Mutating a minibinder against a pyridoxamine 5'-phosphate oxidase family protein

The target was a pyridoxamine 5'-phosphate oxidase family protein from an unclassified Synechococcus.

Target sequence: MSAQEKLKALLEGQPVASLAVLDHGSPAVSLVPFVVQWDPLRFAIVISDLSSHTQALRADPRASLLIHEPPTPGDPRSNHALPRVMVSGKAQFLSRKEAQAQGFEALYRAKYEIAEMILGLADFHFCQITPTGGSFIQGFGQAFRLSGPNLDQLEHLGRS

Starting binder sequence: GALELVRRTFAEIRREAAAGDRELAEAAVRAVRRLIRELRAEGVPFTDEEAAKLERMTRTLLEWKDVFGVELVIRAGESYVERLVQ

Folding the sequences together gives this model.
Amino acid sequence: MSAQEKLKALLEGQPVASLAVLDHGSPAVSLVPFVVQWDPLRFAIVISDLSSHTQALRADPRASLLIHEPPTPGDPRSNHALPRVMVSGKAQFLSRKEAQAQGFEALYRAKYEIAEMILGLADFHFCQITPTGGSFIQGFGQAFRLSGPNLDQLEHLGRS
Amino acid sequence: GALELVRRTFAEIRREAAAGDRELAEAAVRAVRRLIRELRAEGVPFTDEEAAKLERMTRTLLEWKDVFGVELVIRAGESYVERLVQ
């Protein structure tokens, strides 16, 4: 499996991302469900009007996502080399009509059983995150800087 | 009726959330299990698979309360179950 294929599998396969935002200028981190689309690569999360990170993203759209494989239970080596992607990006809130037209609603419903509950209320919003750059740690000395519209132009980070 | 059972169950979950219950997700699942039994007794058809799905979604929704906000999460769950029994 190529590094590009492993990157795609990671982004499509993991159930949650760690989201970092700027809340009144301070970093804030949370776990969020997410979906991805390609051509170009875009992420979408669903967040509510009551969430503090919703207000933070409306005030400052800069965001980062960390998506990683979990450690393998009973394998202590996995704790040291988790495959992971770090993505920098910008948030943009979408109307339900926009999210439907772009296919994010269908992807979210297919990925998360819980969507049947949360998308029944208008208080929940799709927020798109458009990447501006990233890095991919495949594990065991394999590290890449990511570029291009699908973050699939991998530059191996030598001596990293 | 069925709607009253749903509303009473979610009022209980709201009270436990307000009390700061550290095991809110588990308490909510227990309350929903009781609700499913009560709804079945009133003739609302639930297969075992549908009941298990509702329990899973309840747990997941409450475990994500920090992402979505606890009050909105409870309202979403209540609204969903109300639509099921209509």
């Amino acid at each position: 499996m190529s590094a590009q294929e492993k990157l795609k599998a990671l982004l499509e396969g993991q159930p949650v991302a760690s989201l970092a935002v700027l809340d009144h200028g301070s970093p804030a981190v949370s776990l969020v469900p997410f979906v991805v689309q390609w051509d170009p690569l875009r992420f979408a999360i669903v967040i509510s009007d009551l969430s503090s990170h919703t207000q933070a993203l409306r005030a400052d759209p800069r965001a980062s996502l960390l998506i990683h494989e979990p450690p393998t239970p009973g394998d202590p080596r996995s704790n040291h080399a988790l495959p992971r992607v770090m993505v920098s990006g910008k948030a943009q809130f979408l109307s339900r009509k926009e999210a439907q037209a772009q296919g994010f609603e269908a992807l979210y419903r297919a990925k998360y059983e819980i969507a049947e509950m949360i998308l029944g209320l208008a208080d929940f919003h799709f927020c798109q995150i458009t990447p501006t750059g990233g890095s991919f740690i495949q594990g065991f000395g394999q590290a890449f800087r990511l570029s291009g519209p699908n973050l699939d132009q991998l530059e191996h980070l030598g001596r990293s | 009726g069925a709607l009253e059972l749903v509303r009473r169950t979610f009022a209980e979950i709201r009270r436990e959330a307000a009390a700061g219950d550290r095991e809110l997700a588990e308490a909510a699942v227990r309350a929903v299990r009781r609700l499913i039994r009560e709804l079945r007794a009133e003739g609302v058809p639930f297969t075992d698979e549908e009941a298990a799905k509702l329990e899973r979604m309840t747990r997941t929704l409450l475990e994500w309360k920090d992402v979505f906000g606890v009050e909105l999460v409870i309202r979403a769950g209540e609204s969903y179950v109300e639509r099921l029994v209509q």

None of these binders was made or assayed; all structures and binding effects are predictions.

Round 1 applied p.Met57Gly/p.Trp64Asn to helix 3 of the starting binder, the first template, and predicted affinity decreased sharply. Met57 had rested against target Glu113, Ile114 and Met117, and Trp64 against target Val16, Leu31, Val32 and Pro33. Gly57 only grazed the surface, and Asn64 held no lasting contact. Lost hydrophobic burial was a likely cause, perhaps compounded by glycine loosening the helix. Both mutations were dropped.

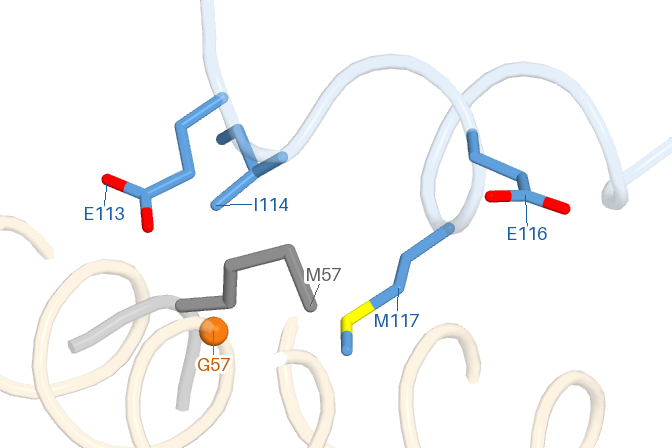
The p.Met57Gly site, with the old side chain in gray, the new residue in orange and target Glu113, Ile114, Glu116 and Met117 in blue. Each close-up shows one of several predicted models, with close polar atoms joined by dashes; the description keeps to bonds found in a majority of the models.

Round 2 tried p.Tyr80Glu in helix 4, and computed binding went far down. The tyrosine had hydrogen-bonded to target Glu116 and lain against both it and Met117. Glutamate did neither, and binder Lys53 lost its salt bridge to Glu116. An acid probably suited this acidic, partly nonpolar spot poorly. Tyr80 stayed.

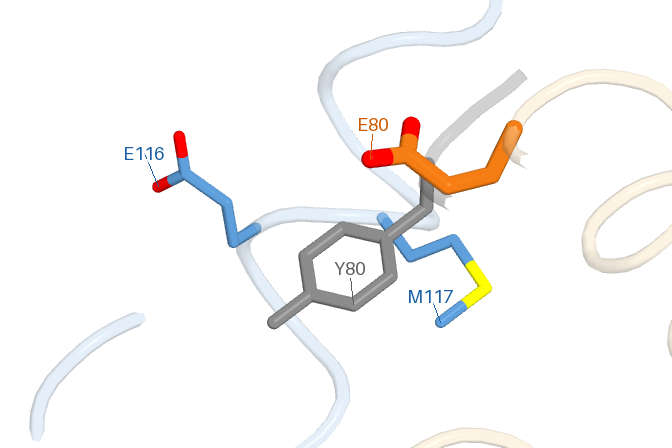
Binder p.Tyr80Glu beside target Glu116 and Met117.

In round 3, p.Leu61Met/p.Gly69Leu was predicted to destabilize the complex greatly. Leu61 in helix 3 had contacted target Ile114 and Met117, while Gly69, in a loop, had just brushed target Ser48. The variant could not be placed reliably, so its contacts were unknown. Leucine may have crowded or strained the loop, but neither mutation was tried alone. The template stood.

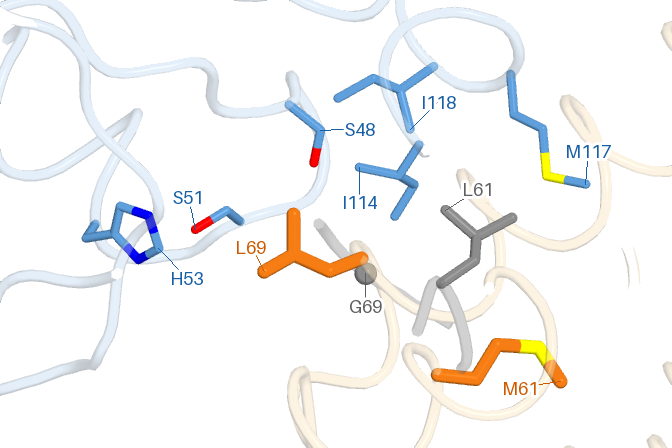
The p.Leu61Met/p.Gly69Leu variant overlaid on the earlier pose, near target Ser48, Ile114 and Met117.

Round 4, p.Leu72Ile in helix 4, left predicted affinity about the same. Leucine had touched target Ser48, Leu50, Asp123 and Phe124; isoleucine kept only Leu50 and Phe124. Packing against the two polar residues therefore seemed to add little. The mutation was not kept.

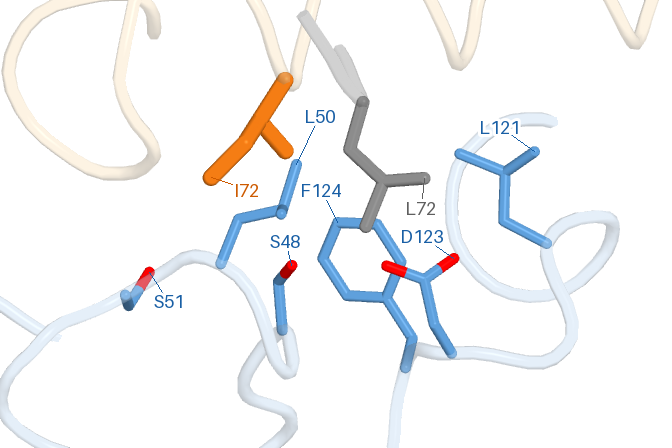
Binder p.Leu72Ile among target Ser48, Leu50, Asp123 and Phe124.

Round 5 introduced p.Trp64Leu/p.Phe68Tyr in helix 3, and computed binding hardly moved. The smaller Leu64 retained only target Pro33 from the tryptophan's patch. Tyr68 preserved the backbone hydrogen bond to target Ser48 and the contacts with Ile118 and Phe124, exchanged Ile114 for Val46, and added a hydrogen bond to target Tyr108. A gain at one site may have offset a loss at the other. The template was unchanged.

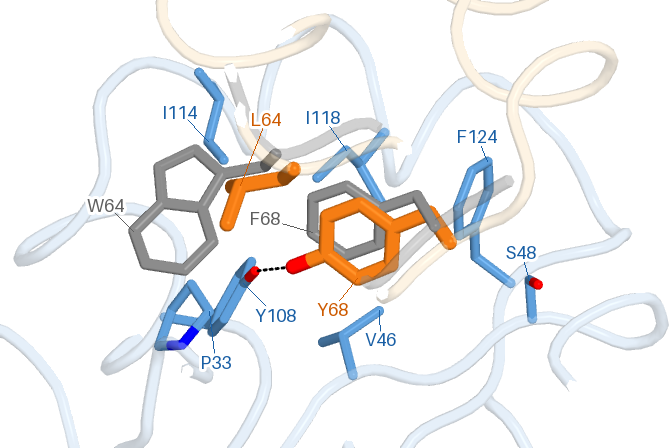
Binder p.Trp64Leu/p.Phe68Tyr with target Pro33, Val46, Tyr108 and Phe124.

Round 6 made p.Thr58Asp in helix 3, and predicted affinity increased. Threonine had only skimmed target Met117, and aspartate had no persistent partner. Binder Met57 also lost target Glu113, and binder Leu61 lost target Ile114 and Met117, so the contacts did not explain the gain. This variant became the template.

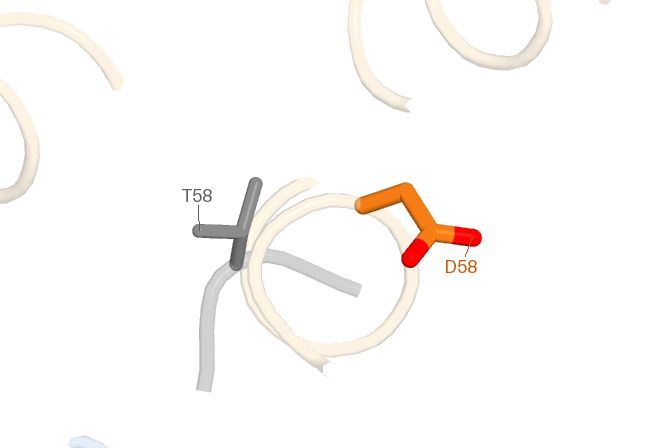
Binder p.Thr58Asp, with the old binder overlaid on the new pose and no target residue near enough to draw.

With p.Lys53Arg in round 7, computed binding stayed roughly level. The helix 3 lysine had formed a salt bridge with target Glu116, whereas arginine leaned on Glu116 and Met117 without one. Either the bridge was worth little or the new packing compensated. Lys53 was retained.

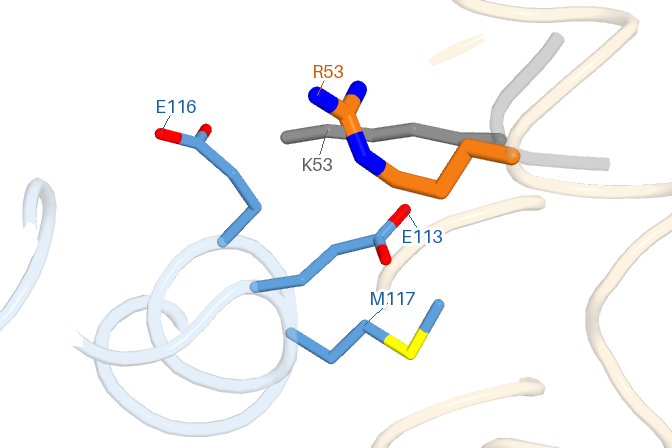
Binder p.Lys53Arg near target Glu113, Glu116 and Met117.

Round 8 combined p.Phe68Tyr/p.Leu72Asn, which was predicted to stabilize the complex. Tyr68 kept the ring's contacts in this template, target Pro33, Ile114, Ile118 and Phe124, and added a hydrogen bond to Tyr108. Leu72 had by now touched only target Phe124; Asn72 kept that contact and hydrogen-bonded to target Ser48. Binder Ala76 also gained target Leu121. Pairing polar groups without sacrificing packing plausibly helped, though neither mutation could be credited alone. Both entered the template.

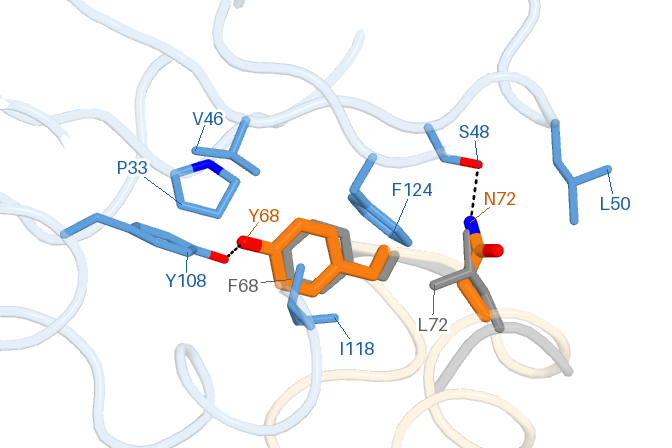
Binder p.Phe68Tyr/p.Leu72Asn with target Pro33, Ser48, Tyr108 and Phe124.

Round 9 tested p.Leu5Glu/p.Trp64Phe, with little change in predicted affinity. Position 5, in helix 1, engaged the target in neither form. Trp64 in this template lay against target Pro33, Tyr112 and Ile114, and phenylalanine kept the latter two, while binder Val73 picked up Ile114. The smaller ring appeared sufficient, but the pair was not adopted.

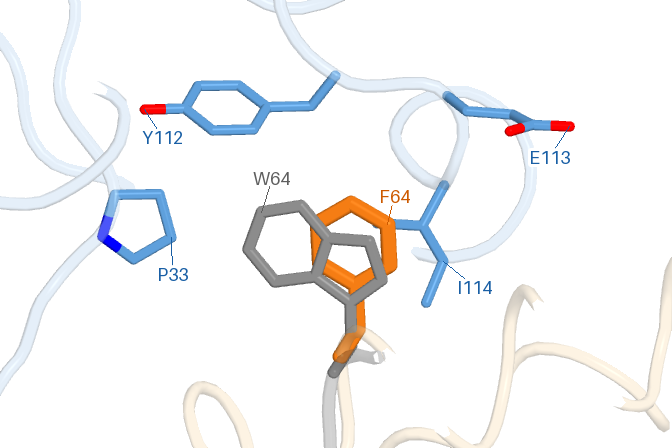
Binder p.Trp64Phe beside target Pro33, Tyr112, Glu113 and Ile114.

Round 10 placed p.Ala76Phe/p.Arg83Leu in helix 4, and predicted affinity decreased steeply. Ala76 had nestled against target Met117, Ile118 and Leu121. Phenylalanine also reached target Ile114 and Phe124, but binder Tyr68 lost Ile114. Leu83 gave up the arginine's hydrogen bond to the backbone of target Glu116. Despite its extra contacts, the ring may have overfilled a tight space, or the lost bond may have mattered. Both mutations were discarded.

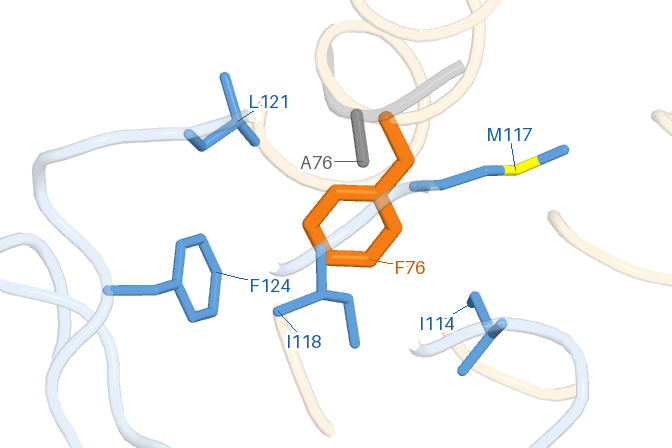
Binder p.Ala76Phe among target Ile114, Met117, Ile118, Leu121 and Phe124.

Round 11 examined p.Trp64Phe alone, and computed binding was essentially unchanged. The ring again released target Pro33 and held Tyr112 and Ile114. Binder Tyr68 lost Ile114 but gained a hydrogen bond to the backbone of target Val46. Tryptophan's extra bulk seemed dispensable, although the template kept it.

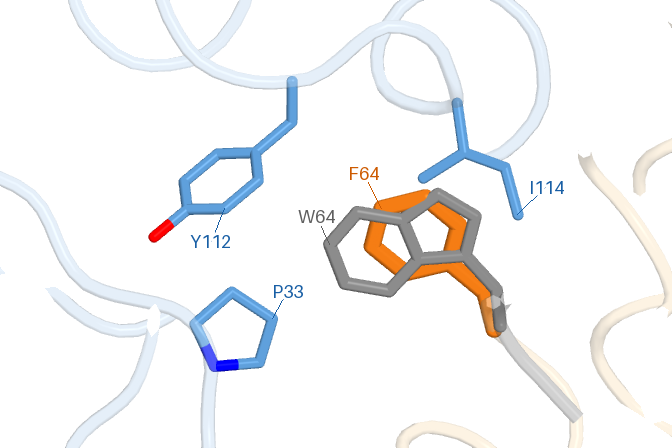
Binder p.Trp64Phe with target Pro33, Tyr112 and Ile114.

In round 12, p.Arg75Pro/p.Ala76Glu was predicted to destabilize the complex severely. Arg75 had lain along target Leu121 and formed a salt bridge with Asp123, and Ala76 had faced target Met117, Ile118 and Leu121. No dependable pose emerged for the variant. Proline could have disrupted helix 4, and glutamate would have pushed a charge toward nonpolar side chains. Neither was carried forward.

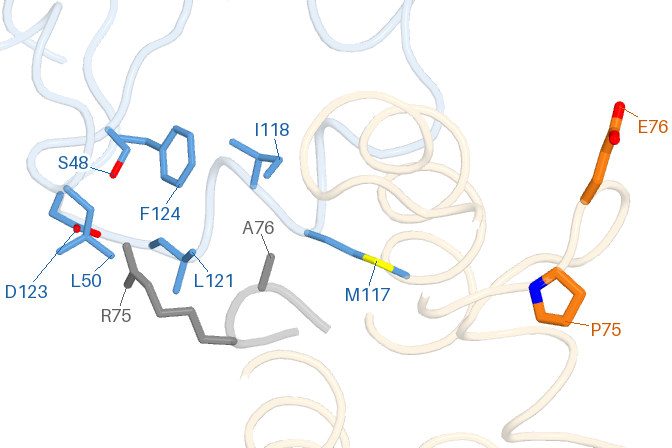
The p.Arg75Pro/p.Ala76Glu variant overlaid on the earlier pose, near target Met117, Ile118, Leu121 and Asp123.

Round 13 brought p.Asp58Thr/p.Leu62Phe/p.Trp64Phe into helix 3, and computed binding went up. The restored Thr58 lightly brushed target Met117, position 62 had no regular target partner before or after, and Phe64 held target Tyr112 and Ile114. Binder Leu61 regained target Ile114 and Met117, and binder Val67 gained target Leu31, while binder Arg83 lost its bond to target Glu116. The helix may have seated better. Since p.Trp64Phe alone had been neutral, the gain presumably needed at least one of the other mutations, and Asp58 was evidently not essential. All three joined the template.

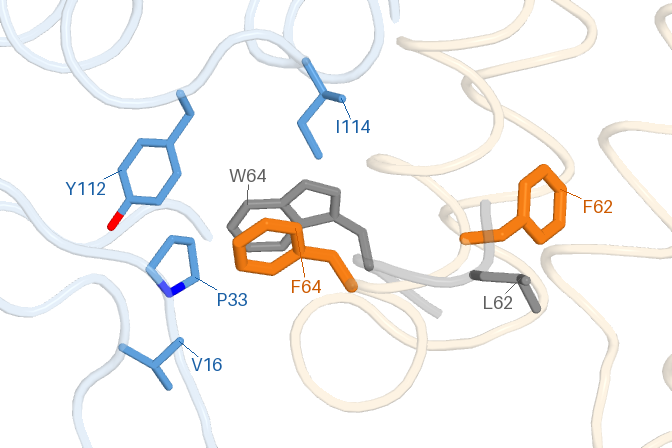
Binder p.Leu62Phe/p.Trp64Phe with target Val16, Pro33, Tyr112 and Ile114.

Round 14, p.Arg56Gln in helix 3, made no appreciable difference to predicted affinity. Arginine had packed against target Glu113 and formed a salt bridge with it, while glutamine scarcely reached it. That ion pair apparently contributed little, perhaps because water competed for both charges. Arg56 remained.

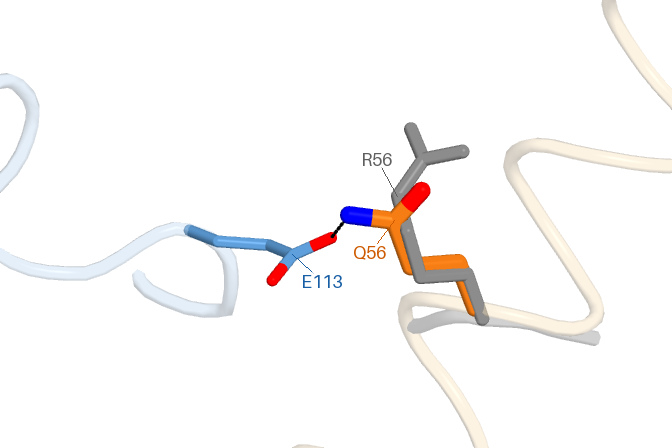
Binder p.Arg56Gln next to target Glu113.

Round 15 tried p.Arg75Val in helix 4, and computed binding went down heavily. Arginine had stretched across target Leu50 and Leu121 and paired with Asp123; the short, uncharged valine made only glancing contact with Leu121. Helix 3 contacts shifted too, with binder Leu61 and Phe64 losing target Ile114 and Phe64 picking up target Val16 and Leu31. Losing packing and a salt bridge together was the likely cause, possibly worsened by valine's low helix propensity. The template stood.

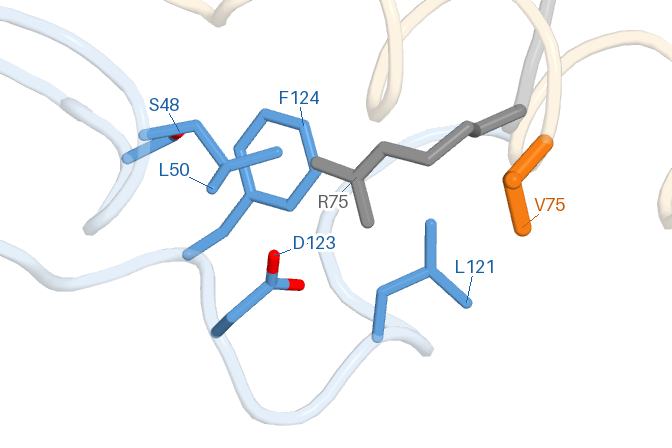
Binder p.Arg75Val near target Leu50, Leu121 and Asp123.

The best design was the round 13 template, whose predicted affinity was far above that of the start and whose interface was modelled with confidence. Its net mutations were p.Leu62Phe/p.Trp64Phe/p.Phe68Tyr/p.Leu72Asn.

Final binder sequence: GALELVRRTFAEIRREAAAGDRELAEAAVRAVRRLIRELRAEGVPFTDEEAAKLERMTRTLFEFKDVYGVENVIRAGESYVERLVQ

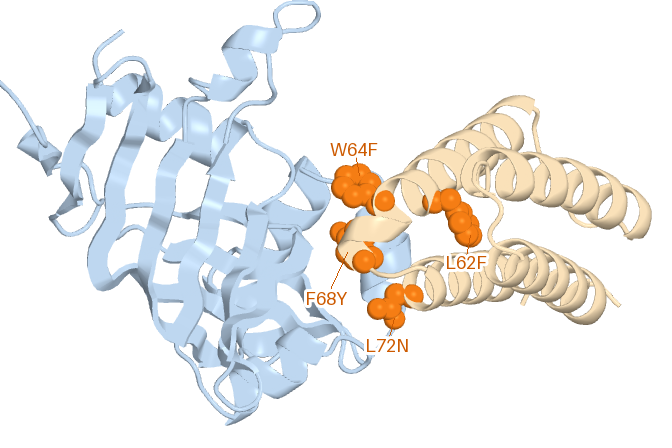
The whole final complex, with the target in pale blue, the binder in pale orange and side chains that differ from the start as orange spheres.

The predictions favored a binder whose helices 3 and 4 covered the target's hydrophobic Ile114, Met117, Ile118 and Leu121, using Met57, Thr60, Leu61 and a small Ala76. Binder Val67 covered the target patch around Leu31 and Pro33, and either phenylalanine or tryptophan served at position 64. Alongside this packing, they favored side chains that also made polar bonds: binder Tyr68 and Asn72, adopted as a pair, to target Tyr108 and Ser48; binder Arg75 to target Asp123; and binder Tyr80 to target Glu116. Single mutations gave the clearest support for a long, positive side chain at 75 and tyrosine at 80, whereas the salt bridges from binder positions 53 and 56 appeared replaceable.

The predictions disfavored valine at binder position 75 and glutamate at 80. On the evidence of paired mutations only, they also argued against shrinking 57 and 64 together, replacing the loop's Gly69 along with Leu61, enlarging Ala76 while removing Arg83, and putting proline at 75 beside a charge at 76.